This site on the DNA-binding response regulator MtrA mixes acidic and basic side chains with scattered hydrophobic ones, across helices, strands and loops. A nanobody has to cover the greasy spots without stranding the charges beside them. All structures here are computed, and each effect reflects how a prediction rates the interface, with nothing measured.

Target: MREPPAMPRSHRQRVKTILVVDDELASAEVLSLILEEEGYRTFCAANGQQGLARVRDVRPHLVVLDYMMPVMNGAEMGAALRASADTRDIRILMNSSLPEDAVRTHFSKYDAFLRKPYNVDVALTLIAKLLNGDQQLR

Starting nanobody: QVKLEESGGGLVQAGGSLRLSCAASGSTSSIKYMGWFRQAPGKEREFVADIRWSNGRTYYADSVKGRFTIYRDNYKNTVYLQMNSLKPEDTAVYYCNAPLSSFSGAYWGQGTQVTVSS

Structure prediction before any mutation:
Amino acid sequence: MREPPAMPRSHRQRVKTILVVDDELASAEVLSLILEEEGYRTFCAANGQQGLARVRDVRPHLVVLDYMMPVMNGAEMGAALRASADTRDIRILMNSSLPEDAVRTHFSKYDAFLRKPYNVDVALTLIAKLLNGDQQLR
Amino acid sequence: QVKLEESGGGLVQAGGSLRLSCAASGSTSSIKYMGWFRQAPGKEREFVADIRWSNGRTYYADSVKGRFTIYRDNYKNTVYLQMNSLKPEDTAVYYCNAPLSSFSGAYWGQGTQVTVSS
């Protein structure tokens, strides 16, 4: 038996909200569950139009954004997020089966890119850096 | 269909406490989270706190963590928000919210006013 470890500062591990936007519903749910296990609060949307409505409702810190989606694709949603003062600072992780060069032709104002298929540990590390590696408080 | 009914709002002095309640009725099996957002005049609606329905895990906005506690009563389909150490900046209409596990929609209550006087 040992004394309890010094408590990590719980307010330093503040919960972040992540919106996963992907028309492949099973994949979105799997990533959402993985992110919940990491301590994130998560939501899903099946296209950019639903994604924008969810952004207004849940105010995420990060959007994990697929490119190829019906109704409104990832470039259209990303552009809409950057166009409004209310949402332009939301972090965007583009998560696409297309090469980054192809995506950048249509939308380049994202914070990071993750090509599908991806390693889960790589995705989690990148997401953590986007949400907690804001060294802007330097 | 899910219907959400809030109660418990009111006027309170800074440093005081209020407890909000939200009762869900109808077909509640599809609810993913249940909790609260708030909207102050002239501001965008913002997340406050909620509970992941399947496992009871709680989530809080940074601005309320440590002061607000959310909990549920499983057999009543009701969530409560205990708001302690209230500040004038907590003044807002508080909306009960229940996002669905499907990718389509969420339910919202009509809102209850919380006013914190300085």

Numbering is sequential along each chain and follows no antibody scheme. Changes are always in the nanobody, and the parent is the best design so far.

## Y33V

Y33 in CDR1 packs against the target's R41, T42 and F43, and hydrogen-bonds to its E36 and T42 backbone. Valine is disfavored by the calculation. No reliable pose emerges, probably because a short, nonpolar branch can neither span the strand nor supply a side-chain hydrogen bond.

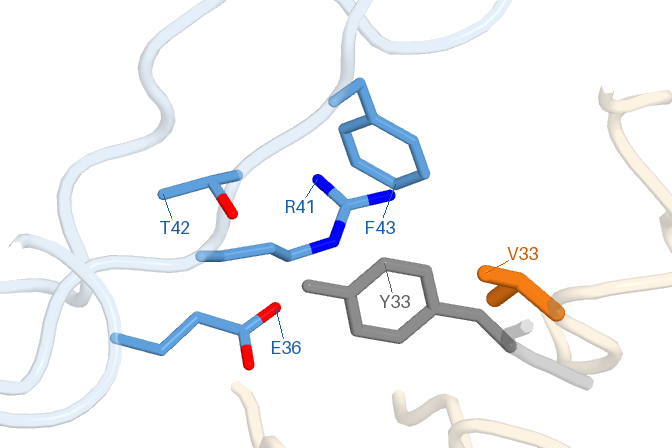
Y33V beside E36, R41, T42 and F43, with the old side chain gray, the new one orange and target residues blue. Here and below, any dashes link polar atoms that lie close in one sampled model; the description keeps to bonds found in a majority of the models.

## Y33G

Glycine removes the same tyrosine side chain, with its reach to the target's E36 and strand. Predicted affinity decreases, and the placement is uncertain. Together with valine, this suggests that the position needs the ring, its hydroxyl, or both.

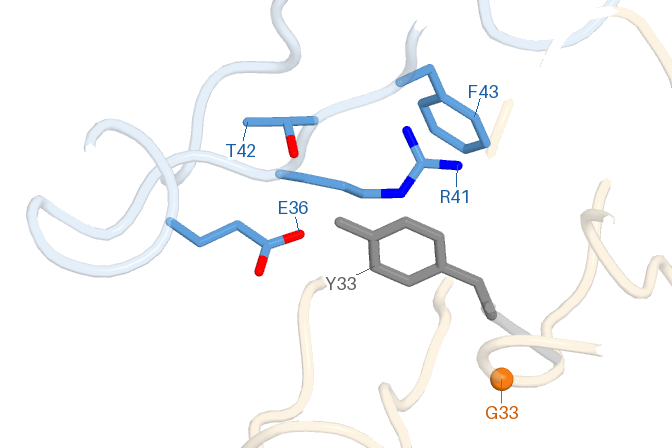
Y33G on the parent's pose, with target E36, R41, T42 and F43.

## R57S

R57 in CDR2 hydrogen-bonds to the backbone of target E36. With serine, the design is expected to be a weaker binder. It has no dependable pose, but serine is likely too short for that bond and offers no positive charge to the acidic helix.

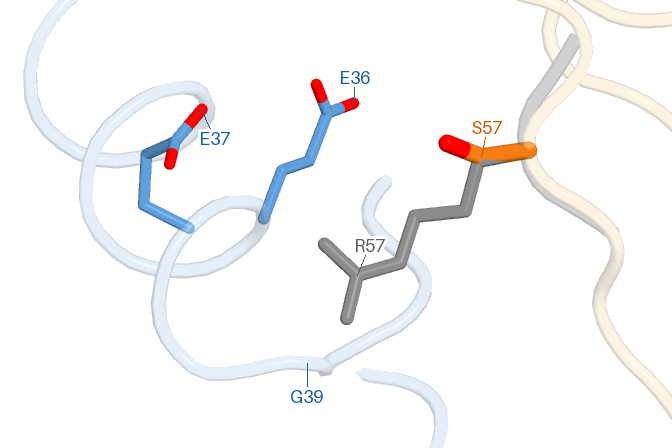
R57S on the parent's pose, near target E36, E37 and G39.

## G105D

G105 in CDR3 makes a backbone hydrogen bond to target R54. The modelled interface deteriorates with aspartate, and the nanobody is not placed with confidence. A carboxylate might have complemented R54, but it may instead disturb the loop or repel the target's D57.

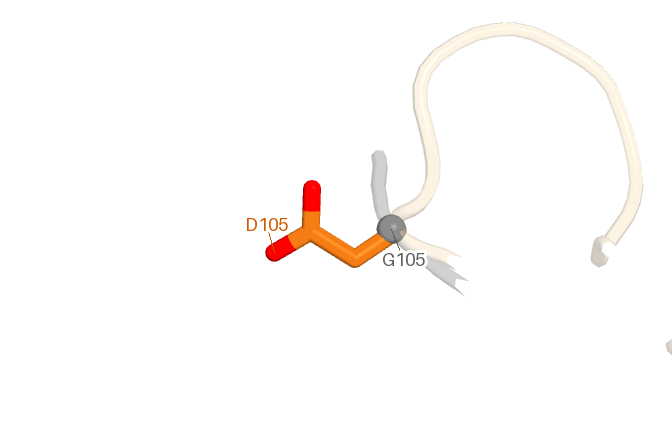
G105D on the parent's pose, with no target residue close enough to draw.

## D50G

D50 in CDR2 lies against target R41 and forms a salt bridge with it. The calculation disfavors glycine and settles on no clear pose. Losing the carboxylate plausibly leaves R41 partly covered without its counter-charge.

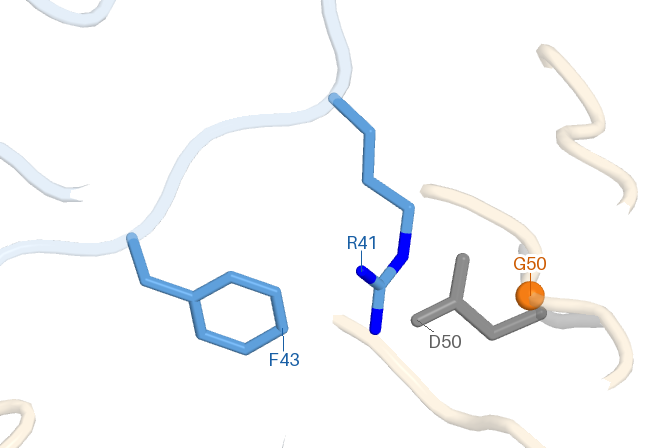
D50G on the parent's pose, beside target R41 and F43.

## R52L

R52 in CDR2 rests on target E36 in a salt bridge. With leucine, predicted affinity increases, and this variant becomes the parent.

L52 only grazes E36, while the nanobody's F47 gains packing on target V15 and its F37 loses target V58. These contacts do not clearly explain the gain. The nanobody's K32 already pairs with E36, so a second cation may have been dispensable.

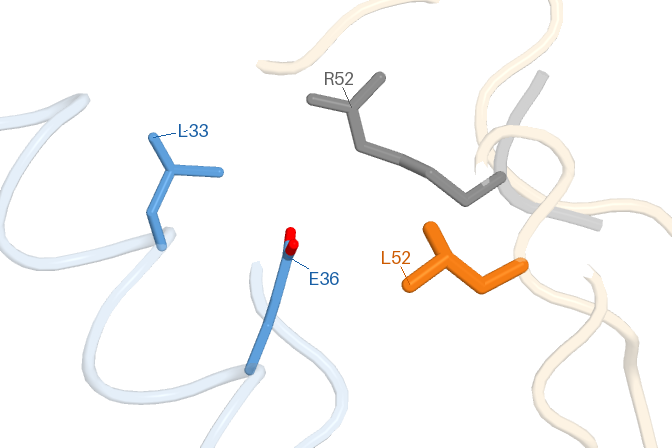
R52L beside target L33 and E36.

## K32S

In this parent, K32 of CDR1 forms a salt bridge with target E36 and hydrogen-bonds to the target's T42 backbone. Serine is expected to give a much weaker binder, and no credible pose is found. With R52 gone, the change removes the remaining salt bridge to E36, a likely cause.

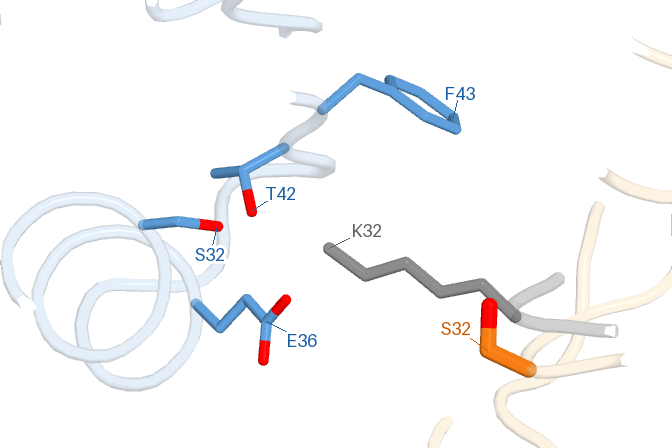
K32S on the parent's pose, with target S32, E36, T42 and F43.

## Y59R

Y59 in CDR2 packs against the target's V15 and R41. On changing it to arginine, the modelled interface deteriorates sharply. The pose is unreliable, but a cation beside R41 and a nonpolar valine seems a poor substitute for a flat ring.

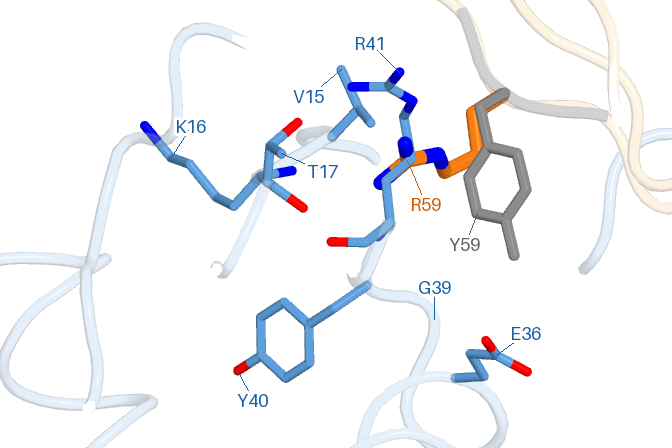
Y59R on the parent's pose, near target V15, Y40 and R41.

## Y59W

Tryptophan puts a larger ring where Y59 meets target V15 and R41. It is strongly disfavored by the calculation and yields no trustworthy pose. Aromatic character alone seems insufficient: tyrosine's size or hydroxyl may be what both replacements fail to match.

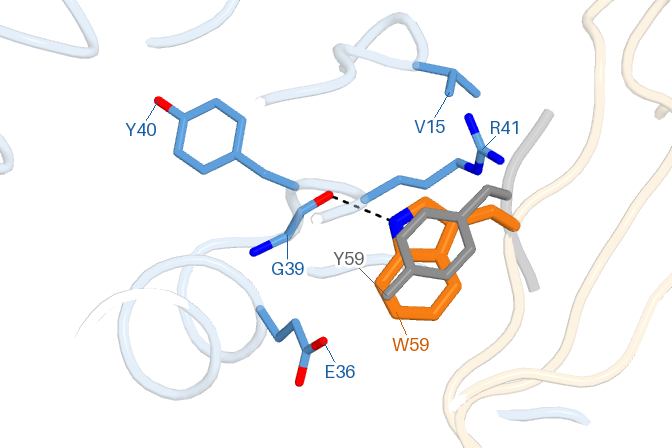
Y59W among target V15, E36, G39, Y40 and R41.

## L52Y

L52, in marginal contact with target E36, becomes tyrosine. Predicted affinity decreases, leaving the binding geometry uncertain. The hydroxyl could in principle bond to E36, but the rigid ring may be too bulky here.

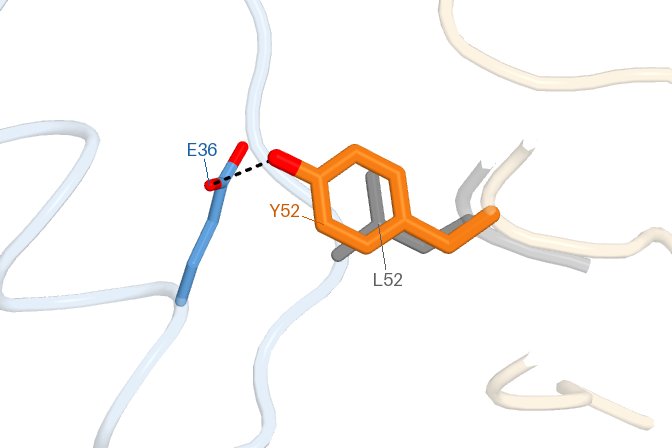
L52Y next to target E36.

## L100D

L100 in CDR3 just brushes target R54. The aspartate variant is expected to be a far weaker binder and has no well-defined pose. So faint a contact does not explain the loss; leucine may support the loop's own fold.

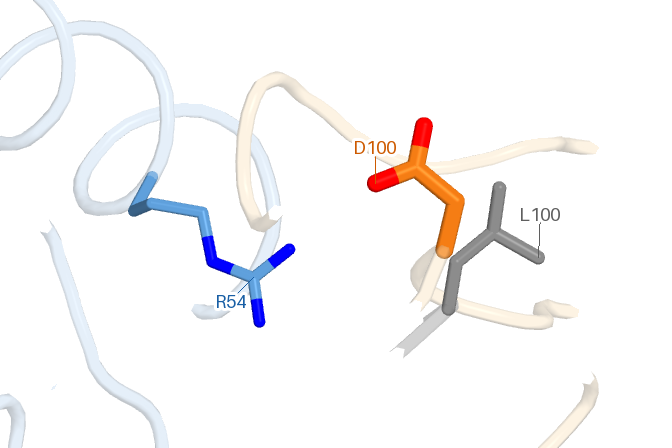
L100D on the parent's pose, next to target R54.

## L52Q

Glutamine offers a polar amide where L52 skims target E36. The calculation disfavors it and cannot place the nanobody reliably. Arginine, tyrosine and glutamine all trail leucine, suggesting that this position prefers a compact, nonpolar side chain despite the neighboring acid.

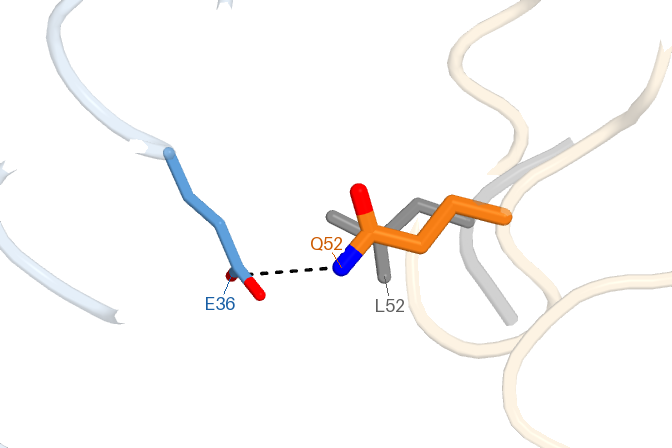
L52Q next to target E36.

## P99F

P99 in CDR3 packs against the target's F43 and V58. With phenylalanine, the modelled interface improves greatly, and the change is carried forward.

F99 keeps both contacts and reaches target D57. Elsewhere, the nanobody's L52 now packs on target E36, and its F103 and A106 backbones gain hydrogen bonds to target R54 and D57, respectively. The nanobody loses its K32 bond to target T42, its S102 bond to target R54, and its W108 packing on target D57. The ring probably fills the hydrophobic patch more fully while CDR3 resettles around it.

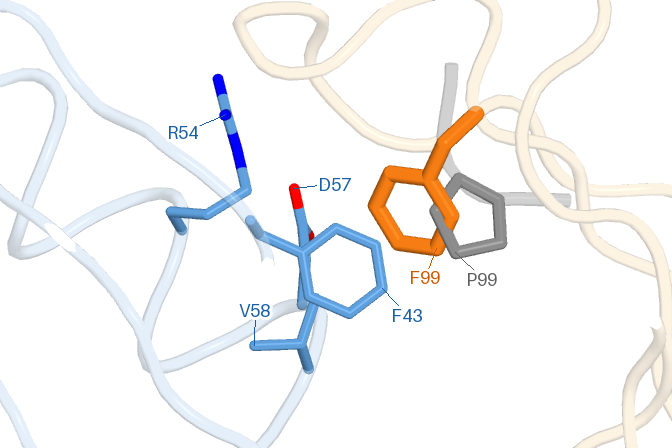
P99F among target F43, R54, D57 and V58.

## K32W

K32, whose contact is now the salt bridge to target E36, becomes tryptophan. Predicted affinity decreases.

W32 packs on the target's L33, E36 and F43 and hydrogen-bonds to its T42 backbone. The nanobody's Y33 trades its bond to that backbone for one to E36, and its S102 loses a bond to target E29. Added packing apparently fails to repay these losses. As with serine, the missing positive charge is a likely factor.

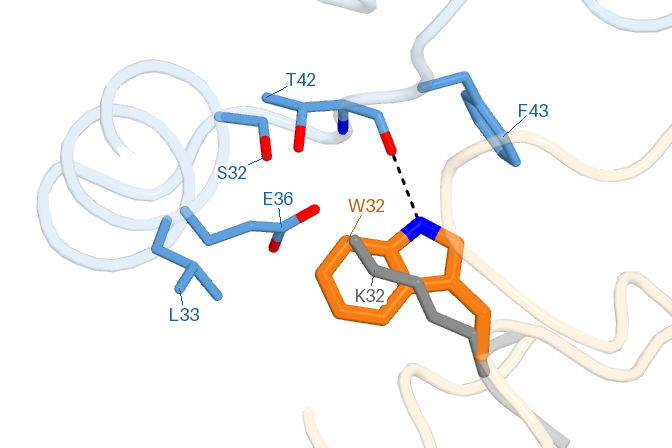
K32W among target S32, L33, E36, T42 and F43.

## G105P

G105 now makes only glancing contact with the target's R54 and D57. Proline is favored by the calculation and joins the parent. Its contacts are just as faint and do not account for the gain. The ring may restrain CDR3 in a shape that suits the target.

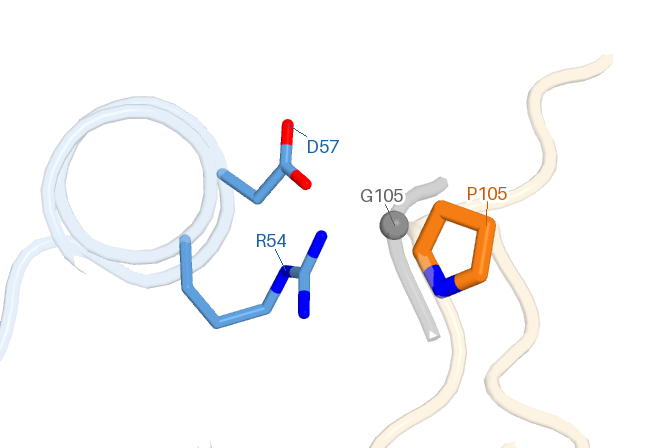
G105P beside target R54 and D57.

## P105L

Leucine replaces P105 at the fringe of target R54 and D57. The design is expected to be a weaker binder.

L105 grazes only R54. The nanobody's S102 loses its hydrogen bond to target E29, along with its packing and backbone pairing with target C44. Its S104 picks up target F43 and the C44 backbone, and its K32 regains the bond to target T42. This rearrangement suggests that proline holds the loop in register, a restraint that glycine, aspartate and leucine lack.

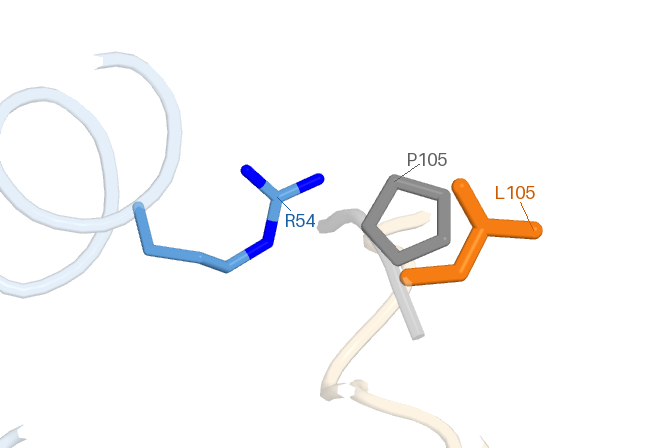
P105L next to target R54.

## The resulting design

The best design is R52L+P99F+G105P, with a confidently modelled interface and far higher predicted affinity than the start.

Final nanobody: QVKLEESGGGLVQAGGSLRLSCAASGSTSSIKYMGWFRQAPGKEREFVADILWSNGRTYYADSVKGRFTIYRDNYKNTVYLQMNSLKPEDTAVYYCNAFLSSFSPAYWGQGTQVTVSS

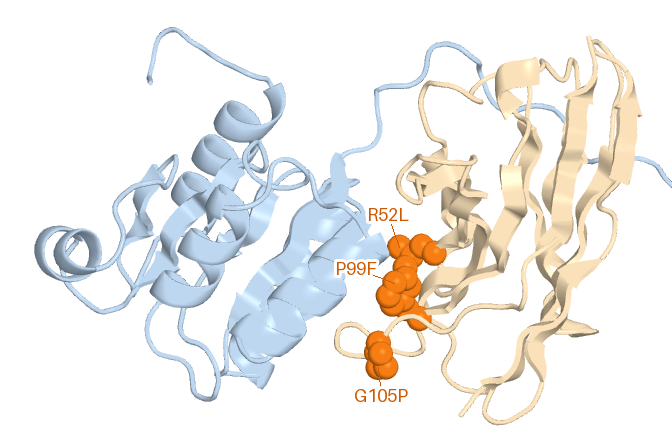
The final complex, with the target pale blue, the nanobody pale orange and changed side chains as orange spheres.

## What the target wants

The predictions favor an aromatic ring at nanobody position 99 against target F43 and V58, and tyrosines at 33 and 59, both packing on target R41. They favor keeping K32 opposite target E36, D50 opposite target R41, and R57 within reach of the target's E36 backbone. Nanobody position 52 does best with leucine, so an extra salt bridge is not automatically an advantage.

In CDR3, the predictions favor proline at 105 and retaining L100, perhaps for loop shape. The nanobody's S102 pairs with the target's C44 backbone, and its F103 covers target L25, C44, A45 and A46, though neither is tested by a change. The calculations argue against shrinking nanobody residues 32, 33, 50 or 57, putting aspartate at 100 or 105, using tryptophan at 32, or replacing Y59 with arginine or tryptophan.